# Shaping a nanobody against a MIP18 family-like domain

Target, a MIP18 family-like domain-containing protein: MAEEIQLIDALKQVIDPELMVNIVDLGLVYDIAQEEEGVVQVQMTLTSPACPAGPQIISQAKMALEGVEDVNEAKIELVMSPPWSPERMTDDARDQLGIF

Starting nanobody: QVQLVESGGGLVQAGGSLRLSCAASGIISSINLNGWYRQAPGKERELVAGIKVRGGNTYYADSVKGRFTISRDNAKNTVYLQMNSLKPEDTAVYYCAALEVSRPIEYYWGQGTQVTVSS

This is the structural model for those sequences.
């Protein structure tokens, strides 16, 4: 089983190309669960239902997690509830985007 | 409301250059990022280049790195895309975008400008 911090660090490598902020600091990752046989399940959202970069972000998240030792397969579930909002961003993400 | 008007598209030979312009008007103070997207026939719209309004950090798709440059002229409220070493696969409608960080993210789009690169 991978350490949760390794999974989080892997997901921090995934940058939303439209906002130029990593998906963890944007608050896009809602849940991470580890199953047997090295399967990782992630629930995540997008900053908008119409986000053009959505498929790219999902693909990159899957690849980043599958690069972690002891992870054999990552399954990304896109969820739209609860909807994303700017309040989910870390202070660092807000600073990067110039938001209070 | 934000209005975006693109210009500068056209037909160019492979290896040539074009400069796209995107003039912004309306209530632009809430815009956090600008971007250029493109959409070729039968394909999904893809991000080509982006720029943060604050700080000026930029992003480029791998397919255009080293060839395209995004920039802003704050005095004119205009965003540019300098496209060099153009290839036939760059053929697409290019759209200027402005993004407001809100709930959800607000996208403002221009009308699009056609870029055609002949071999």

Residues are numbered sequentially along each chain, not by an antibody scheme. All structures and changes in binding described here were predicted, not measured.

The site on the target comprised a loop from Pro17 to Met20, another from Thr47 to Pro52, and a largely hydrophobic patch around Trp84, Pro86, Leu97 and Ile99. In the starting binder, framework Tyr37 and CDR3 Tyr107 both hydrogen-bonded to target Glu18. CDR1 met target Leu19 and Leu97, CDR2 covered Pro17 and Met20, and CDR3 spanned the second loop and the patch.

## 1. Y107E

Predicted affinity following Y107E fell sharply from that of the starting design. The CDR3 tyrosine had bonded to target Glu18 and rested against Pro52, whereas the mutant could not be placed reliably. Losing the ring and bringing two negative charges together probably explained this.

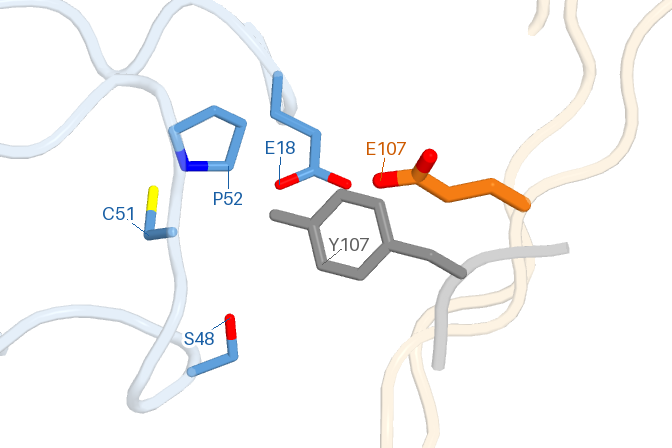
Y107E beside target Glu18 and Pro52, with the old side chain gray, the new one orange and target residues blue. Only one of the repeated predictions is pictured each time, with dashes for its possible hydrogen bonds; the text goes by what most predictions agree on, which may be fewer bonds.

## 2. R103N

With R103N, the complex was expected to form about as readily as before. In CDR3, asparagine kept the contact with target Ser85 and added Pro86, while binder Tyr37 and Val101 lost some packing. The starting design stayed.

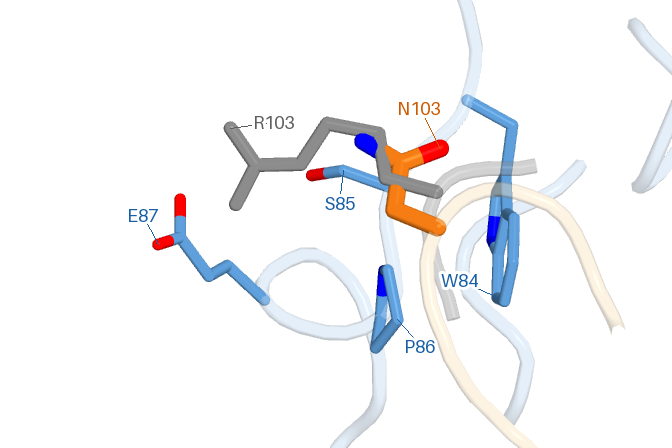
R103N near target Ser85 and Pro86.

## 3. V101I + P104G

For V101I + P104G, predicted binding improved on the start. In CDR3, the larger Ile101 reached target Leu97 as well as Pro86 and Ile99, while Gly104 gave up proline's contacts with target Ser48 and Pro49. Fuller coverage of the hydrophobic patch may have helped, though neither mutation was tested alone. Both were carried forward.

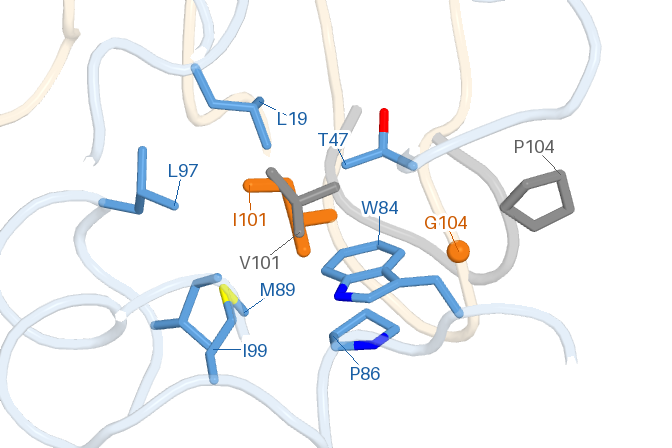
V101I + P104G with target Trp84, Pro86, Leu97 and Ile99.

## 4. K52L + G55N + Y59N + I105V

K52L + G55N + Y59N + I105V gave a better predicted binder than design 3. In CDR2, Leu52 traded lysine's hydrogen bonds for nonpolar contact with target Leu97, still touching Met20. Asn55 grazed target Gln96, and Asn59 hydrogen-bonded to the backbone of target Pro17, where tyrosine had only packed.

In CDR3, Val105 left target Leu19 and Trp84 but regained a backbone hydrogen bond to Thr47, present at the start and absent in design 3. All four mutations were kept, making this the best design so far.

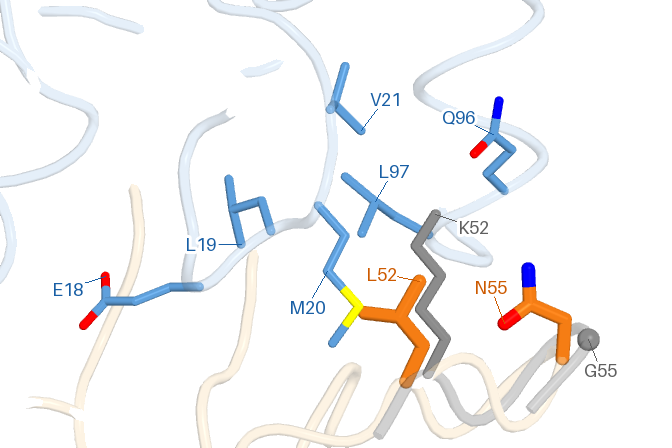
K52L + G55N with target Met20, Gln96 and Leu97.

## 5. T58I + N59D + L99H + I101L

In the T58I + N59D + L99H + I101L variant, the modelled interaction was greatly weakened, and no dependable arrangement emerged. Binder Thr58 had been peripheral, but Asn59 had bonded to target Pro17, Leu99 had touched target Glu18, and Ile101 had covered the hydrophobic patch. Aspartate lacks asparagine's side-chain hydrogen-bond donor, one of several possible causes.

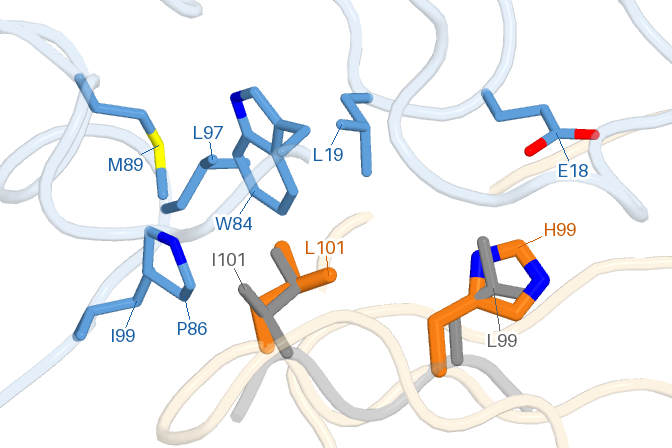
I101L + L99H with target Glu18, Trp84 and Leu97.

## 6. L52V + N59L + G104E + Y107F

Computed affinity after L52V + N59L + G104E + Y107F dropped far below that of design 4. Binder Val52 kept leucine's contacts and Glu104 remained marginal. However, Leu59 lost the bond to target Pro17, and neither Phe107, which has no hydroxyl, nor Tyr37 bonded to target Glu18. These polar losses were the likeliest cause.

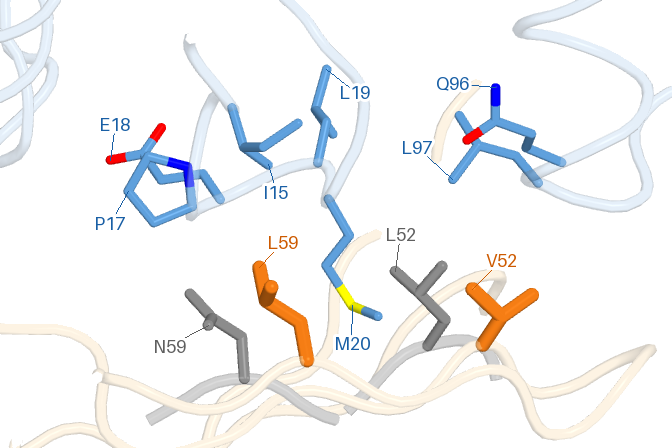
L52V + N59L with target Pro17, Met20 and Leu97.

## 7. R54I + N57Y

After R54I + N57Y, the complex was predicted to form about as readily as with design 4, which was retained. In CDR2, Ile54 gave up arginine's salt bridge and hydrogen bond to target Asp95, while position 57 still only brushed target Met20. The salt bridge seemed dispensable, as can happen when water competes for charged groups.

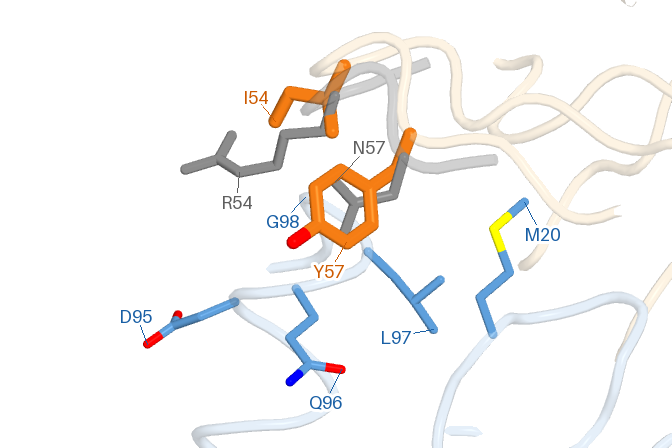
R54I + N57Y with target Met20, Asp95 and Gly98.

## 8. N32W + L33R + R54K + R103V

N32W + L33R + R54K + R103V made a far worse predicted binder, with no trustworthy placement. In CDR1, Asn32 had bonded to the backbone of target Leu97, and Leu33 had touched target Leu19. Added bulk and charge there were plausible culprits, since binder positions 54 and 103 had tolerated other substitutions.

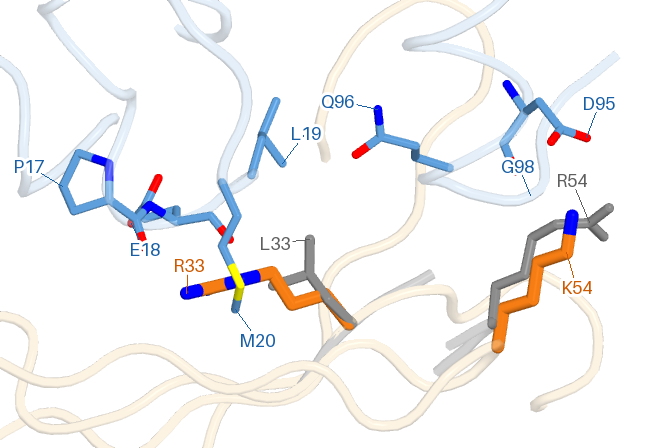
R54K + L33R, laid onto the earlier design's pose, near target Leu19 and Asp95.

## 9. N32D + L33I

In the N32D + L33I variant, the computed interaction was roughly preserved. Binder Asp32 lost the hydrogen bond to target Leu97, suggesting it was not essential, while Ile33 maintained nonpolar contact with target Leu19. Neither mutation was adopted.

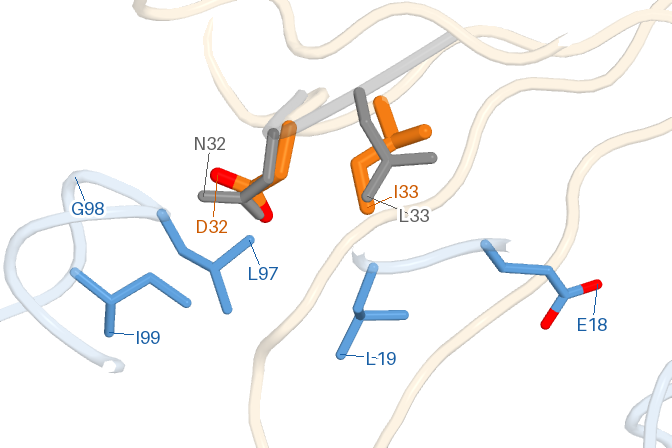
N32D + L33I with target Leu19, Leu97 and Ile99.

## 10. L33K + V105I

Predicted affinity following L33K + V105I decreased steeply relative to design 4. Binder Lys33 left target Leu19 for a salt bridge with Glu18, and Ile105 lost the backbone bond to target Thr47. The new ion pair may not have repaid the cost of stripping water from lysine in a hydrophobic setting.

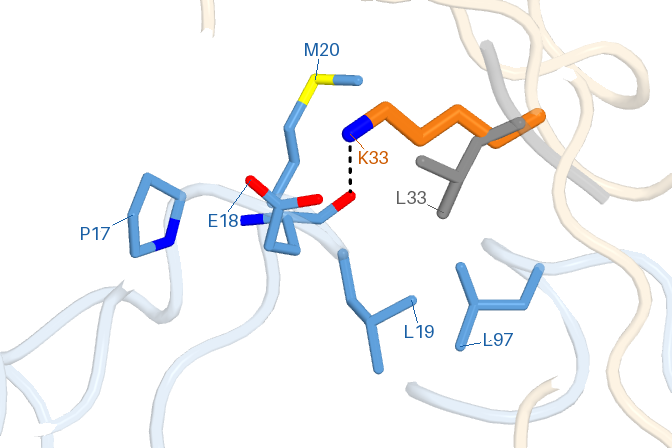
L33K with target Glu18 and Leu19.

## 11. V105I

With V105I alone, the complex was expected to form less readily. Isoleucine added contacts with target Leu19 and Trp84 but lost the backbone bond to Thr47, so valine's smaller size probably let the two backbones pair better. The decline was milder than in design 10, implying that L33K had done additional harm.

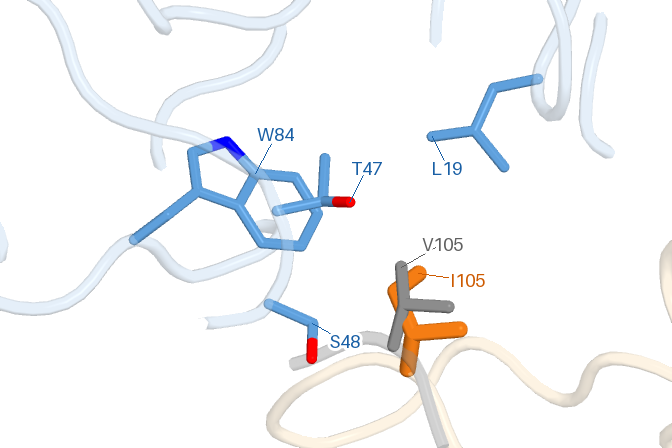
V105I with target Leu19, Thr47 and Trp84.

## 12. L52K + V105I

For L52K + V105I, modelled binding deteriorated against design 4. Binder Lys52 recovered hydrogen bonds to target Met20 and Gln96 but left Leu97, and Ile105 again lacked the backbone bond. The outcome resembled that of V105I alone, so lysine showed no clear effect of its own.

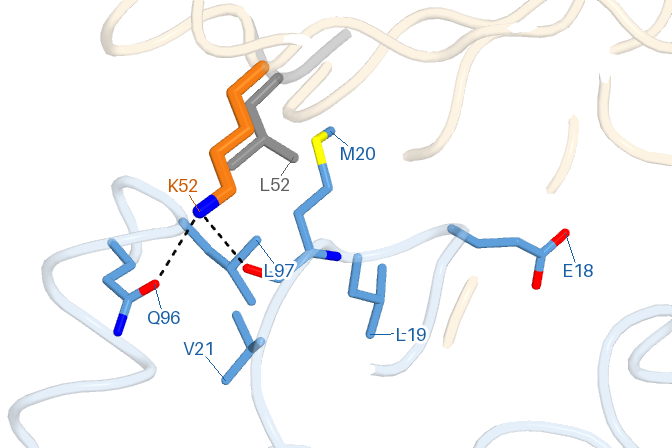
L52K with target Met20, Gln96 and Leu97.

## 13. N57F + N59L

N57F + N59L yielded a much poorer predicted binder. In CDR2, Phe57 hardly reached target Met20, like the asparagine before it. Leu59 lay against target Pro17 and Met20, but its side chain could not hydrogen-bond. As in design 6, nonpolar contact seemed a poor substitute for that bond, although N59L was never isolated.

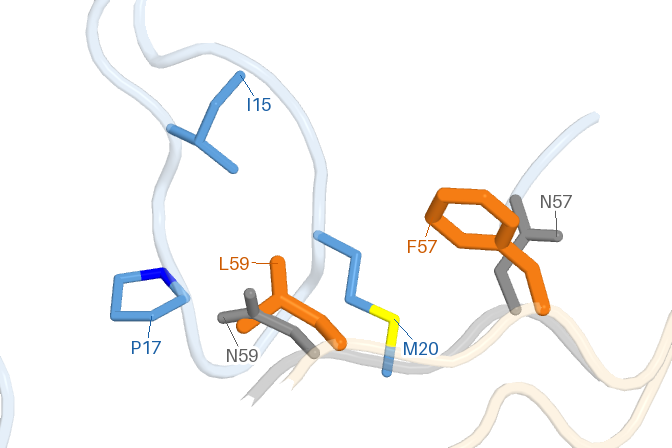
N57F + N59L with target Pro17 and Met20.

## 14. N55G + N59Y + I101V + R103S

In the N55G + N59Y + I101V + R103S variant, the predicted interaction was weakened. Binder positions 55 and 103 made little contact before or after. Tyr59 lost the bond to target Pro17, and the shorter Val101 no longer reached target Trp84 or Leu97. Either loss could have mattered.

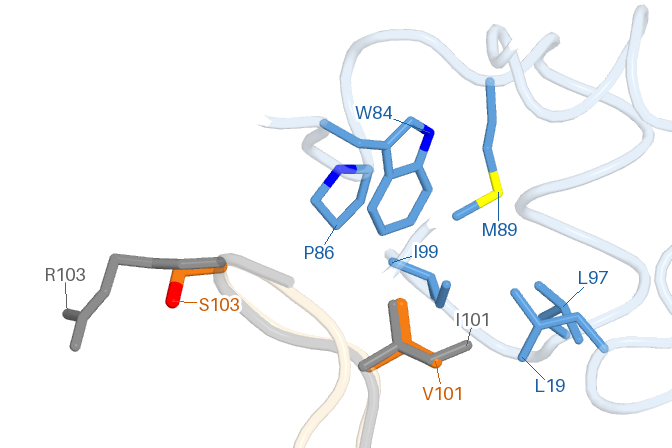
I101V + R103S with target Trp84, Pro86 and Leu97.

## 15. L33I + L52R

Computed affinity after L33I + L52R was about level with that of design 4, which stayed. Binder Ile33 still met target Leu19. Arg52 bonded to the backbone of target Leu19 and Met20 while keeping contact with Leu97, its long side chain perhaps standing in for leucine.

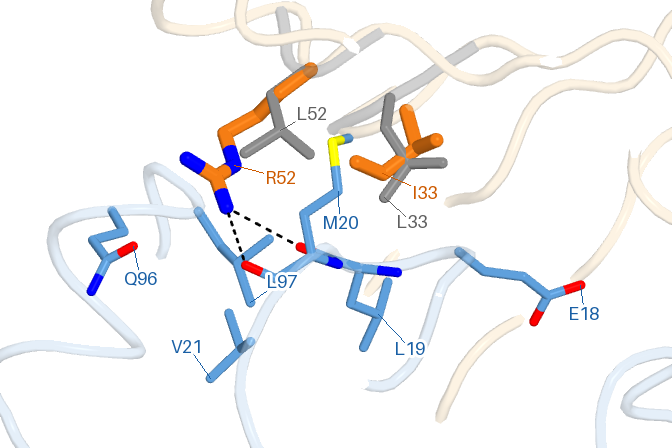
L33I + L52R with target Leu19, Met20 and Leu97.

## 16. Y107R

With Y107R, the complex was predicted to form less readily. Arginine made a salt bridge with target Glu18 and a hydrogen bond to Ser48, but lost tyrosine's packing against Glu18 and Cys51. A complementary charge apparently could not replace the fit of a flat ring tipped with a hydroxyl.

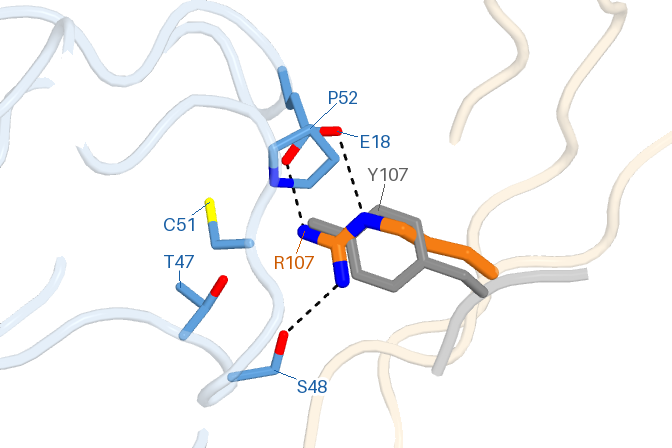
Y107R with target Glu18, Ser48, Cys51 and Pro52.

## 17. N57F + T58V + L99H + R103Y

For N57F + T58V + L99H + R103Y, predicted binding deteriorated severely. Binder positions 57, 58 and 103 stayed at the fringe, while His99 in CDR3 lost leucine's contact with target Glu18. L99H, shared with design 5, was a suspect, but the contacts did not fully explain so large a drop.

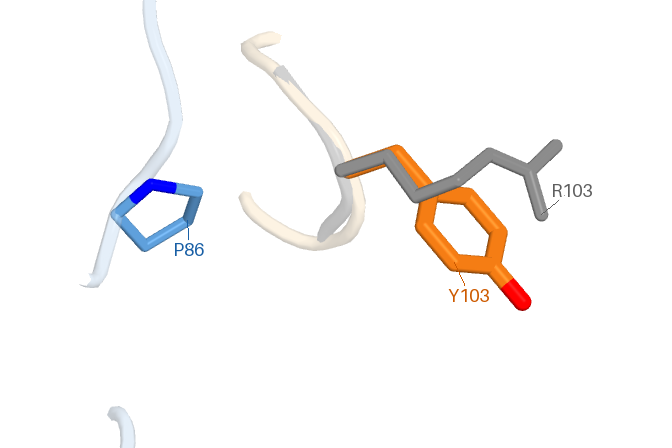
R103Y beside target Pro86.

## 18. T58N + V105N

T58N + V105N produced a far weaker binder in the prediction. Binder position 58 still only skimmed target Met20. Asn105 hydrogen-bonded to target Thr47, but the backbone pairing disappeared, and binder Ile101 lost target Pro86. A polar side chain may have been ill suited to this partly hydrophobic spot.

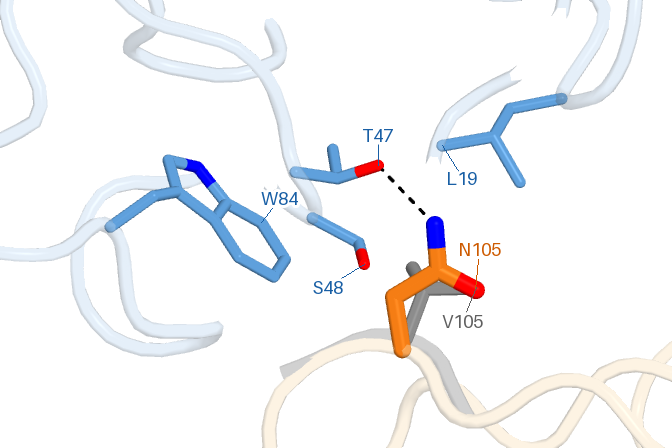
V105N with target Thr47, Ser48 and Trp84.

## 19. L33V

In the L33V variant, the predicted interaction was strengthened over design 4, and the mutation was kept. In CDR1, leucine had rested on target Leu19, whereas valine only grazed Glu18, Leu19 and Leu97. Binder Arg54 gained contact with target Gln96. These contacts did not readily explain the gain; perhaps the smaller residue let its neighbours settle.

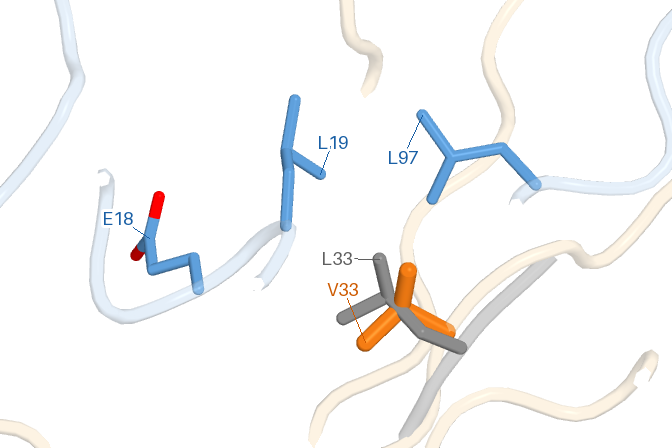
L33V with target Glu18, Leu19 and Leu97.

## The final design and what the target wants

Design 19 was the best overall. It carried L33V + K52L + G55N + Y59N + V101I + P104G + I105V and was predicted to bind far better than the start.

Final nanobody: QVQLVESGGGLVQAGGSLRLSCAASGIISSINVNGWYRQAPGKERELVAGILVRNGNTNYADSVKGRFTISRDNAKNTVYLQMNSLKPEDTAVYYCAALEISRGVEYYWGQGTQVTVSS

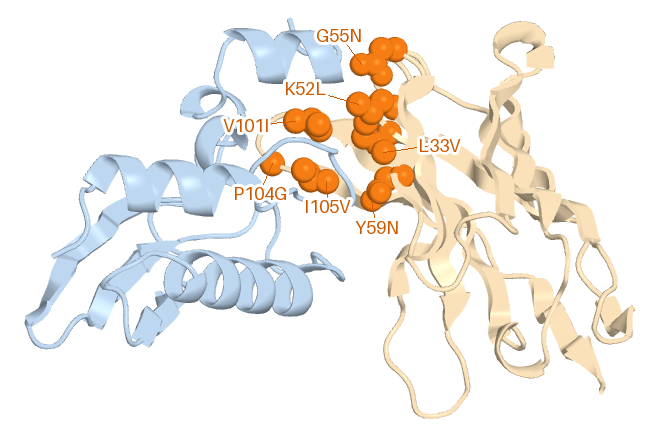
The final complex, with the target pale blue, the binder pale orange and side chains that differ from the start as orange spheres.

The predictions favored a few well-placed hydrogen bonds amid snug nonpolar packing. Single mutations gave the firmest evidence: tyrosine at binder position 107, joining Tyr37 on target Glu18; valine at 105, pairing backbones with target Thr47; and a small hydrophobic valine at 33. Combined mutations also pointed, less certainly, to binder Asn59 for the backbone of target Pro17, binder Ile101 for the hydrophobic patch, and binder Leu99 beside target Glu18.

Binder positions 52, 54, 57 and 103 each tolerated some change. The predictions disfavored glutamate or arginine at 107 and isoleucine at 105. Within combinations, they also disfavored positive charge at 33, histidine at 99, asparagine at 105 and every replacement tried for Asn59. Extra contacts or a new salt bridge did not guarantee better predicted binding, and at two positions a smaller side chain served better.